Client: My target is a sulfonate ABC transporter ATP-binding protein from Bacillaceae: MPSQIIMRNIDMIFTSDRKQTHVLDDIDLTINKGEIYCLLGPSGCGKSTILKLLAGFESPTRGKVTVNQEIVKSIGPDRAVVFQTPNLFPWLTVFENVVFGLRMKKSSPDELKEKSSKFIEAVGLKGFEKHYPHELSGGMQQRAAIARALVNDPTVLLMDEPFAALDAQTRSLMQELVMDVWEQFHTTILFITHDIDEAIFIGDRIGVMSRNPGLIKKEYAIELPRPRTIDVITTFEFLDYKSAILKQIQEEVKTSH

The starting binder is this nanobody: QVQLVESGGGLVQPGGSLRLSCAASGFTISDFLMTWVRQAPGKGPEWIADIWDGDISYRDDSTKGRFTISRDNAKNTLYLQMTSLKPEDTALYYCTAIEFPGGYPFFYVEYRGPGTQVTVSS

Modelled complex:
């Protein structure tokens, strides 16, 4: 598959009150079309900064970021984001939240109905279209946020610790949801997490980041067969990946300054 | 800096009319999605109508038949003309202004006014 996301020689330095913080140091990252790439690392390692660069919220201090060989200069519809907080408009129903971007682009009523039905059903919210966010569980709100992100047919989906605030049972269901949605659409995904099990369960590749400064120390290829179910987390193969990654993370904690 | 201030609420009898105003400062309302929202006691907020890029949308045909959203760009003010008011319309009415960096709803900045109370009672 061709490379779809390329970060090359990325440095990110923030200046505040005459202090400079070197958050990212010489990041090289390539994500192939249809690939699920997980970024894993401790809090403060720059994972969200990488997401912000790909989304177009920030420009790198050095280097360049491309998606489909076009330099990312600003926020755009081809790169959708799902945050930890769903940020649904509370005065809009599920349907109205999901189609909001299409409505702002003045899409036809037929297109709104067709696309909303497709993606609302894909995330398991069929029958909840007229519900408001306060009538939904946190997991259901996140499902709606995923449908909203996908409805515009993005080139890439960027997920920033999207399930960190959910309880363990709901988190497992949402992880399976991401796998089911990916099987349907094969959207290229960058998935940011601090959870080793989540990264191995979801990802095709895992980049493990250090902090102070943020850099990608090691990458792992996860060759567990798809589809994956939650039962995989107790298998020998899964535990081998987990052991290797845990050792890498423990080394990074010991050497972080 | 960015401010939204609603006015024009009050007590009105069933069948009456009110015109609500939302005065904006610190930004140009024609550049934003401007929305009227209401919230009745003990209930969640509810969309009434909005204006985006010259287009007006209403929650439903019943709302469109009784309420009219408009704006005056020279006064930087959003309006909601309400007619044939019913007790069910009793709520706090407020406006919002939403900016979409990059023109898409994945990221937005929302500004909200404190609201103006509308009470429809005999």
């Amino acid at each position: 598959m061709p490379s779809q996301i390329i970060m090359r020689n990325i440095d990110m330095i923030f200046t505040s009150d005459r202090k400079q913080t070197h958050v990212l140091d010489d990041i090289d990252l390539t994500i192939n079309k249809g690939e699920i790439y997980c970024l894993l690392g401790p809090s403060g390692c720059g994972k969200s900064t990488i997401l912000k660069l790909l989304a177009g919220f920030e420009s790198p201090t050095r280097g360049k970021v491309t998606v489909n060989q076009e330099i990312v200069k600003s926020i755009g519809p081809d790169r959708a984001v799902v945050f930890q907080t769903p940020n649904l408009f509370p005065w809009l129903t599920v349907f109205e939240n999901v189609v909001f971007g299409l409505r702002m682009k003045k899409s036809s009523p037929d297109e709104l109905k067709e696309k909303s039905s497709k993606f609302i059903e894909a995330v398991g919210l069929k029958g909840f279209e007229k519900h408001y966010p306060h009538e939904l569980s946190g997991g259901m709100q996140q499902r709606a946020a995923i449908a909203r992100a996908l409805v515009n047919d993005p080139t890439v989906l960027l997920m920033d610790e999207p399930f960190a605030a959910l309880d363990a049972q709901t988190r497992s269901l949402m992880q399976e949801l991401v796998m089911d949605v990916w099987e349907q659409f094969h959207t290229t995904i960058l998935f940011i997490t601090h959870d080793i099990d989540e990264a191995i369960f979801i990802g095709d590749r895992i980049g493990v980041m250090s902090r102070n400064p943020g850099l990608i120390k090691k990458e792992y290829a996860i060759e567990l067969p798809r589809p994956r179910t939650i039962d995989v987390i107790t298998t020998f193969e899964f535990l081998d990946y987990k052991s290797a990654i845990l050792k890498q993370i423990q080394e990074e904690v010991k050497t972080s300054h | 800096q960015v401010q939204l201030v609603e006015s024009g609420g009050g007590l009105v009898q069933p069948g009456g009319s009110l015109r609500l105003s939302c005065a904006a400062s610190g930004f140009t309302i024609s550049d934003f999605l401007m929305t009227w929202v209401r919230q009745a006691p003990g209930k969640g907020p509810e969309w009434i109508a909005d204006i985006w890029d010259g287009d007006i949308s209403y929650r439903d045909d019943s709302t469109k038949g009784r309420f009219t959203i408009s704006r005056d760009n020279a006064k930087n003010t959003l309006y909601l003309q309400m007619t044939s008011l019913k007790p069910e319309d009793t709520a706090l009415y407020y406006c919002t202004a939403i900016e979409f960096p990059g023109g898409y709803p994945f990221f937005y900045v929302e500004y909200r006014g404190p609201g103006t109370q509308v009470t429809v009672s005999s």

Where does it sit?

Consultant: Numbering each chain sequentially, framework Val37, Pro45 and Trp47 gather around target Trp91. In CDR2, Asp50 pairs with target Arg103, and Trp52 lies against target Met104. The aromatic-rich CDR3 covers target Phe57, Ile75, Phe89 and Phe100. All structures and outcomes here are predicted, not measured.

Client: What does Asp50Trp/Phe107Leu do?

Consultant: It ranks far worse than the start. Trp50 only grazes target Arg103, losing the salt bridge, and binder Pro45 and Trp47 lose contacts at target Trp91. Leu107 keeps target Phe57 and trades Ile75 for Phe83. The missing charge pair is a plausible cause.

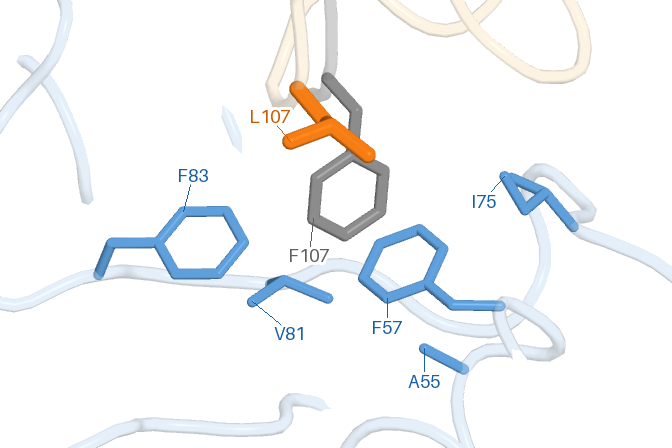
Phe107Leu beside target Phe57, Ile75 and Phe83, with the old side chain gray, the new one orange and target residues blue. Dashes in these pictures mark polar contacts in a single prediction; some don't hold up in repeat predictions, and the text doesn't count them.

Client: And Gly54Asp/Tyr104Gly?

Consultant: This variant is expected to hurt. Tyr104 rests on target Pro77 and Lys105, and glycine gives up both. Position 54 has no lasting contact either way, though replacing its glycine could strain the loop.

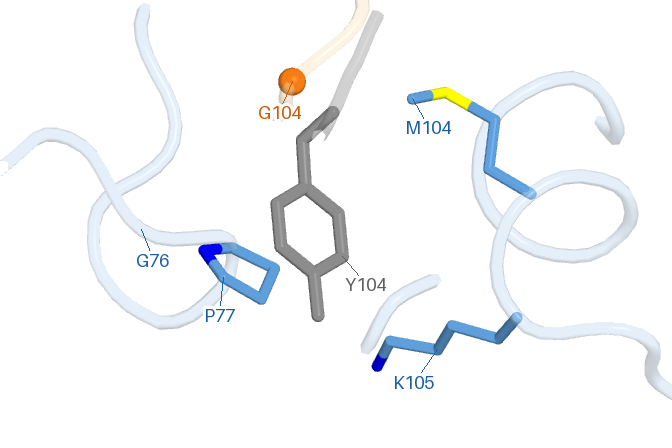
Tyr104Gly near target Pro77 and Lys105.

Client: How about Asp50Gln/Phe107Tyr?

Consultant: It is predicted to impair binding severely. The nanobody cannot be placed reliably, so there are no new contacts to compare. Neutral glutamine cannot keep the salt bridge to target Arg103, and tyrosine's hydroxyl may fit poorly by target Phe57 and Ile75.

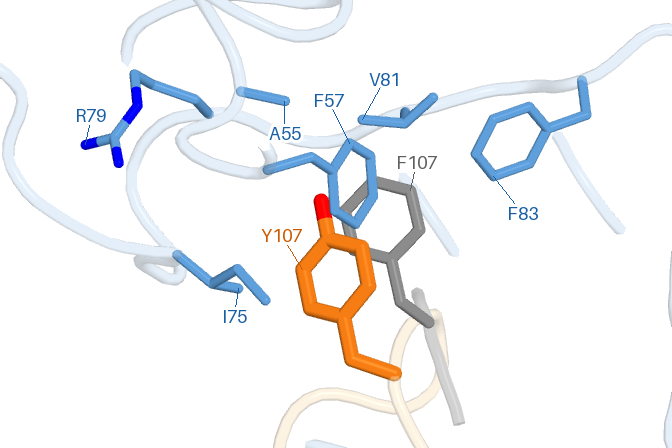
Phe107Tyr with target Phe57, Ile75 and Arg79.

Client: Gly102Ala/Phe107Ala?

Consultant: It is predicted to be harmless but no better, so the start remains the template. Ala107 still meets target Phe57 but loses Ile75, while Ala102 only brushes target Ile75 and Pro77. The ring at 107 seems dispensable in this setting.

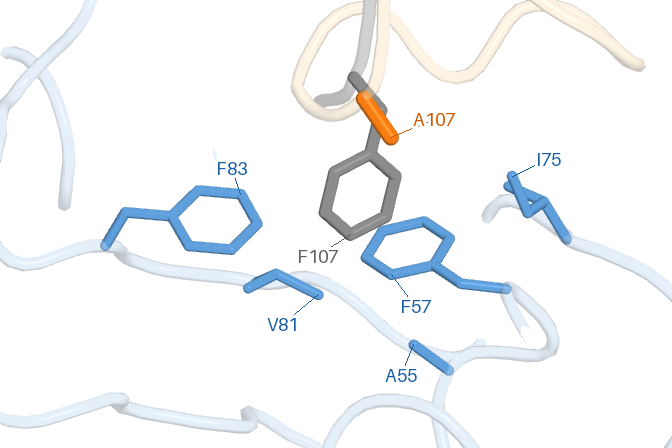
Phe107Ala with target Phe57 and Ile75.

Client: What about Phe106Leu/Tyr108Phe?

Consultant: The ranking hardly moves, and the template stays. Residue 106 moves from target Ala80 to Arg148 and Ala149. Phe108 stays on target Phe89 but lacks the hydrogen bond to the target's Asn87 backbone, which therefore looks inessential.

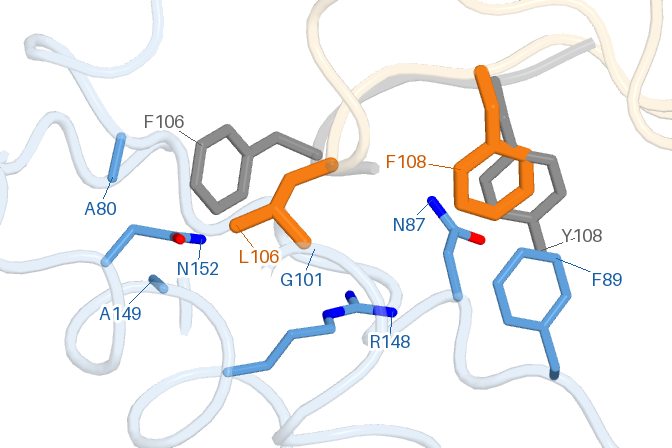
Phe106Leu/Tyr108Phe among target Ala80, Asn87, Phe89 and Arg148.

Client: And Leu33Val/Pro105Asn?

Consultant: That ranks better and becomes the template. Val33 keeps target Phe100 and adds Met104. Where proline lies on target Phe100 and Gly101, Asn105 reaches target Phe57 and Val81, hydrogen-bonding to the latter's backbone. Satisfying that backbone may outweigh the contacts binder Phe106 and Glu110 lose, but neither change is tested alone.

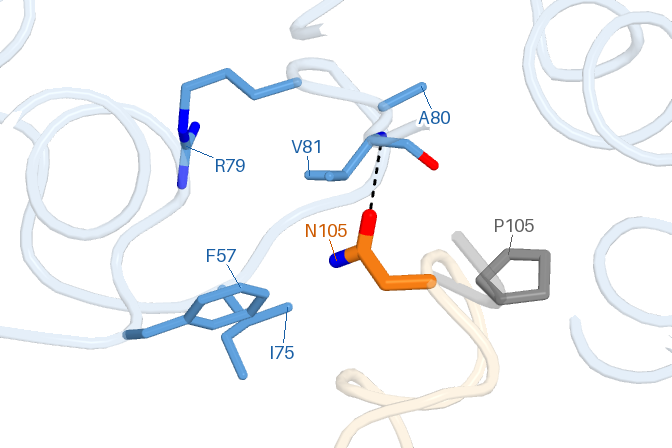
Pro105Asn near target Phe57 and Val81, with the old binder laid onto the new pose.

Client: What happens with Asp53Glu/Tyr104Gly?

Consultant: It is predicted to improve binding, and both changes carry forward. Glu53 loses the salt bridge to target Lys106, and Gly104 leaves target Gly76, Pro77 and Lys105. However, binder Pro101 gains target Ile75, and Asn105 bonds to the target's Gly76 backbone. Tyr104Gly also appears in an earlier, poorer variant, so any benefit from its flexibility may depend on Asn105 or on the accompanying change.

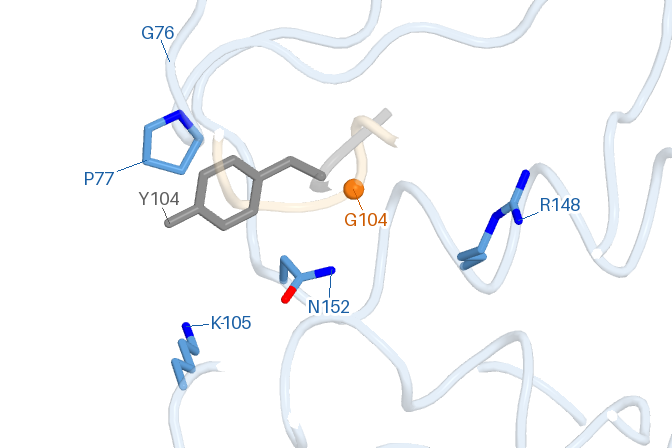
Tyr104Gly with target Pro77, Lys105, Arg148 and Asn152.

Client: Asp50Glu/Trp52Met?

Consultant: This pair is predicted to destabilize the complex greatly. Glu50 retains the bridge to target Arg103, but Met52 scarcely reaches target Met104. Binder Val33 also loses Met104, and Trp47 loses target Glu96. Charge alone is apparently insufficient: the acid's length, the tryptophan's broad face, or both may matter.

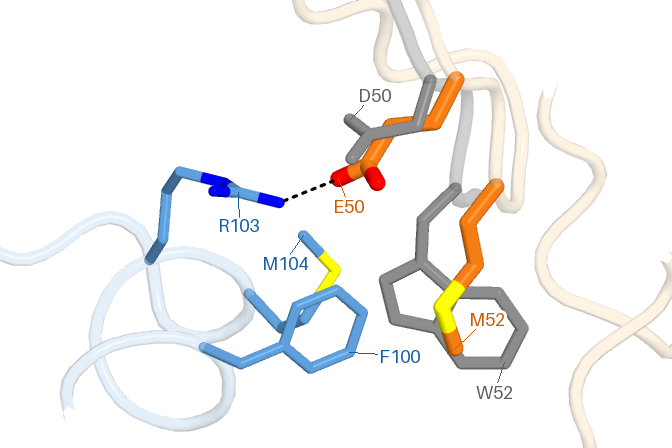
Asp50Glu/Trp52Met beside target Arg103 and Met104.

Client: How does Val33His/Asn105Phe fare?

Consultant: It ranks far worse. His33 keeps valine's partners, but Phe105 exchanges hydrogen bonds to the backbone of target Gly76, Arg79 and Val81 for packing against target Phe100, Gly101 and Met104. A ring cannot replace those bonds, which may explain the drop.

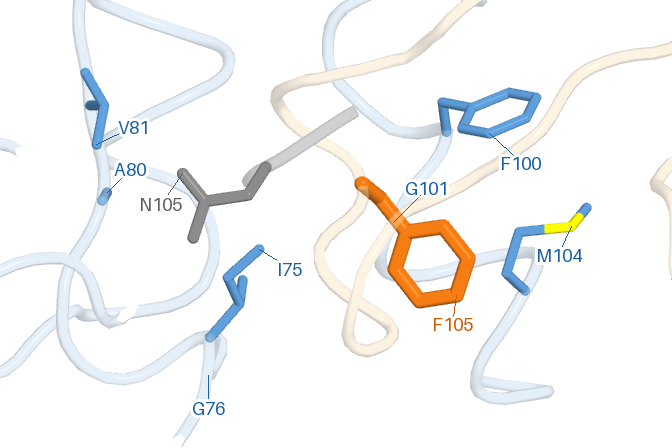
Asn105Phe among target Gly76, Val81, Phe100 and Met104.

Client: And Asp50Ser/Phe106Tyr?

Consultant: Expect it to hurt badly. The pose shifts, with Ser50 touching target Trp91 instead of pairing with Arg103, and binder Val37 and Pro45 coming off Trp91. Tyr106 keeps target Arg148 but loses Phe89, Phe100 and Gly101. Either the lost charge or the added hydroxyl could be responsible.

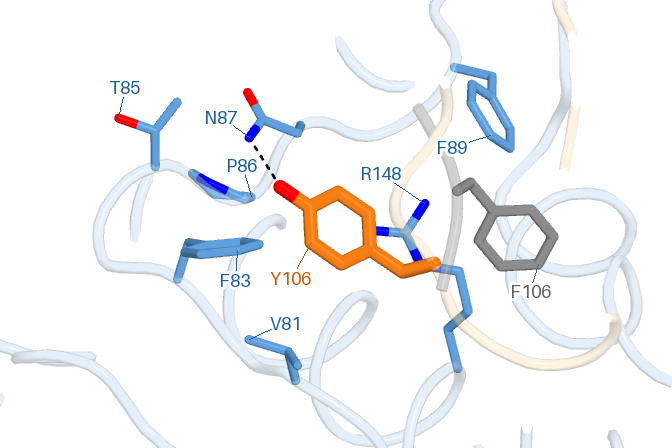
Phe106Tyr near target Phe83, Phe89 and Arg148.

Client: What about Phe100Met/Phe106Arg in the binder?

Consultant: It is predicted to be harmful. Met100 keeps target Met104 but loses Gly101, while Arg106 abandons phenylalanine's contacts and merely skims target Phe83. The nanobody shifts, and its Asn105 loses backbone bonds. A charge probably suits this largely hydrophobic patch poorly.

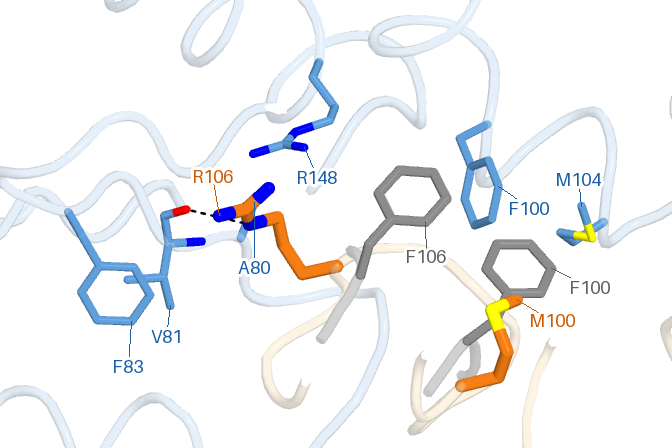
Phe100Met/Phe106Arg near target Phe83, Phe100 and Met104, with the old binder laid onto the new pose.

Client: Val33Phe/Ile98Trp?

Consultant: This variant ranks far worse than the template. Phe33 trades target Met104 for Phe89, and Trp98 trades target Phe100 for Pro90. The pose moves, and binder Trp47 loses its hydrogen bonds to target Trp91 and Glu96. The added bulk may lever the framework away.

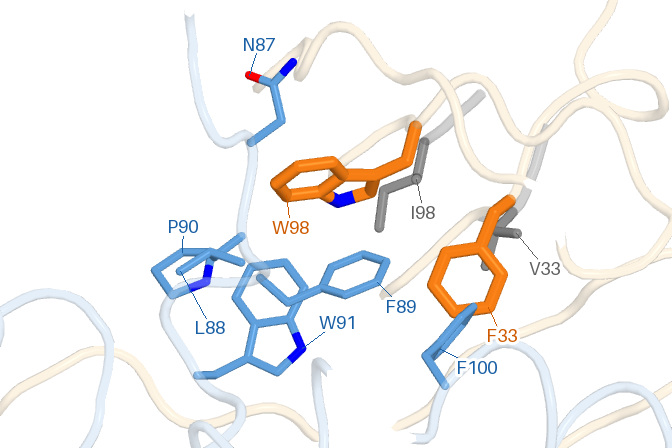
Val33Phe/Ile98Trp by target Phe89, Trp91 and Phe100, with the old binder laid onto the new pose.

Client: What does Glu110Arg do?

Consultant: It is expected to help, and joins the template. Neither residue touches the target steadily, so direct contacts do not explain the gain. Binder Asn105 switches its hydrogen bonds from target Gly76 and Val81 to Pro77 and Asn152, while Trp47 loses its bond to target Glu96. The charge reversal may act through loop shape or longer-range electrostatics.

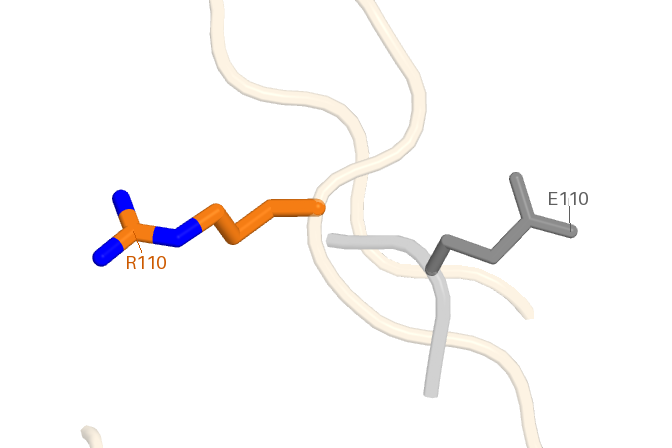
Glu110Arg, with the old binder laid onto the new pose and no target residue close enough to draw.

Client: And Val33Leu/Asn105Phe?

Consultant: It is predicted to impair binding. Leu33 adds target Phe100 to its Met104 contact. Phe105 lies against target Pro77, Arg79, Ala80 and Asn152 but forfeits asparagine's hydrogen bonds, again suggesting that packing is a poor substitute here.

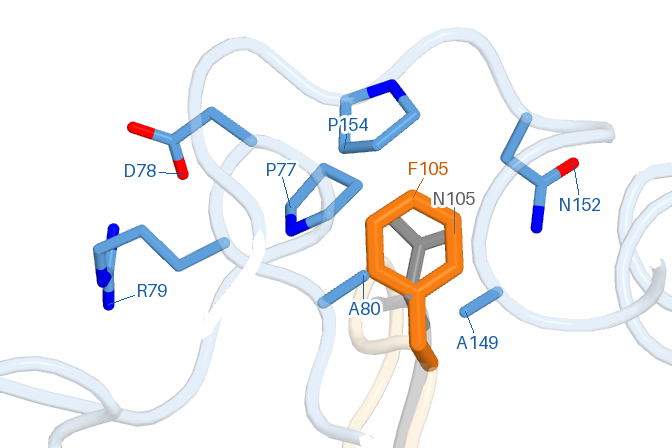
Asn105Phe among target Pro77, Arg79, Ala80 and Asn152.

Client: Which design comes out best?

Consultant: Leu33Val/Asp53Glu/Tyr104Gly/Pro105Asn/Glu110Arg, which ranks far better than the start and has a confidently predicted interface: QVQLVESGGGLVQPGGSLRLSCAASGFTISDFVMTWVRQAPGKGPEWIADIWEGDISYRDDSTKGRFTISRDNAKNTLYLQMTSLKPEDTALYYCTAIEFPGGGNFFYVRYRGPGTQVTVSS

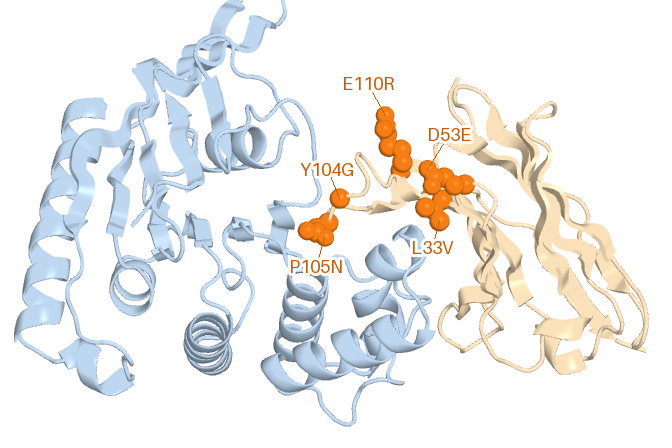
The final complex, with the target pale blue, the binder pale orange and side chains that differ from the start as orange spheres.

Client: So what does this target want from a binder?

Consultant: The predictions favor a hydrophobic cradle for target Trp91, built from binder Val37, Pro45 and Trp47, with Arg59 nearby pairing with target Glu96. They favor Asp50 against target Arg103 and Trp52 against target Met104. Every variant replacing Asp50 ranks far worse, though each carries a second change.

In CDR3, they favor a small hydrogen-bonding side chain at 105 facing the target's backbone, and nonpolar residues at 98, 100 and 106 over the target surface spanning Phe57, Phe89, Phe100 and Met104. Arginine is preferred to glutamate at binder 110, the only change tested alone. The paired variants suggest avoiding a ring at 105, a charge or hydroxyl at 106, and large aromatics at 33 and 98 together.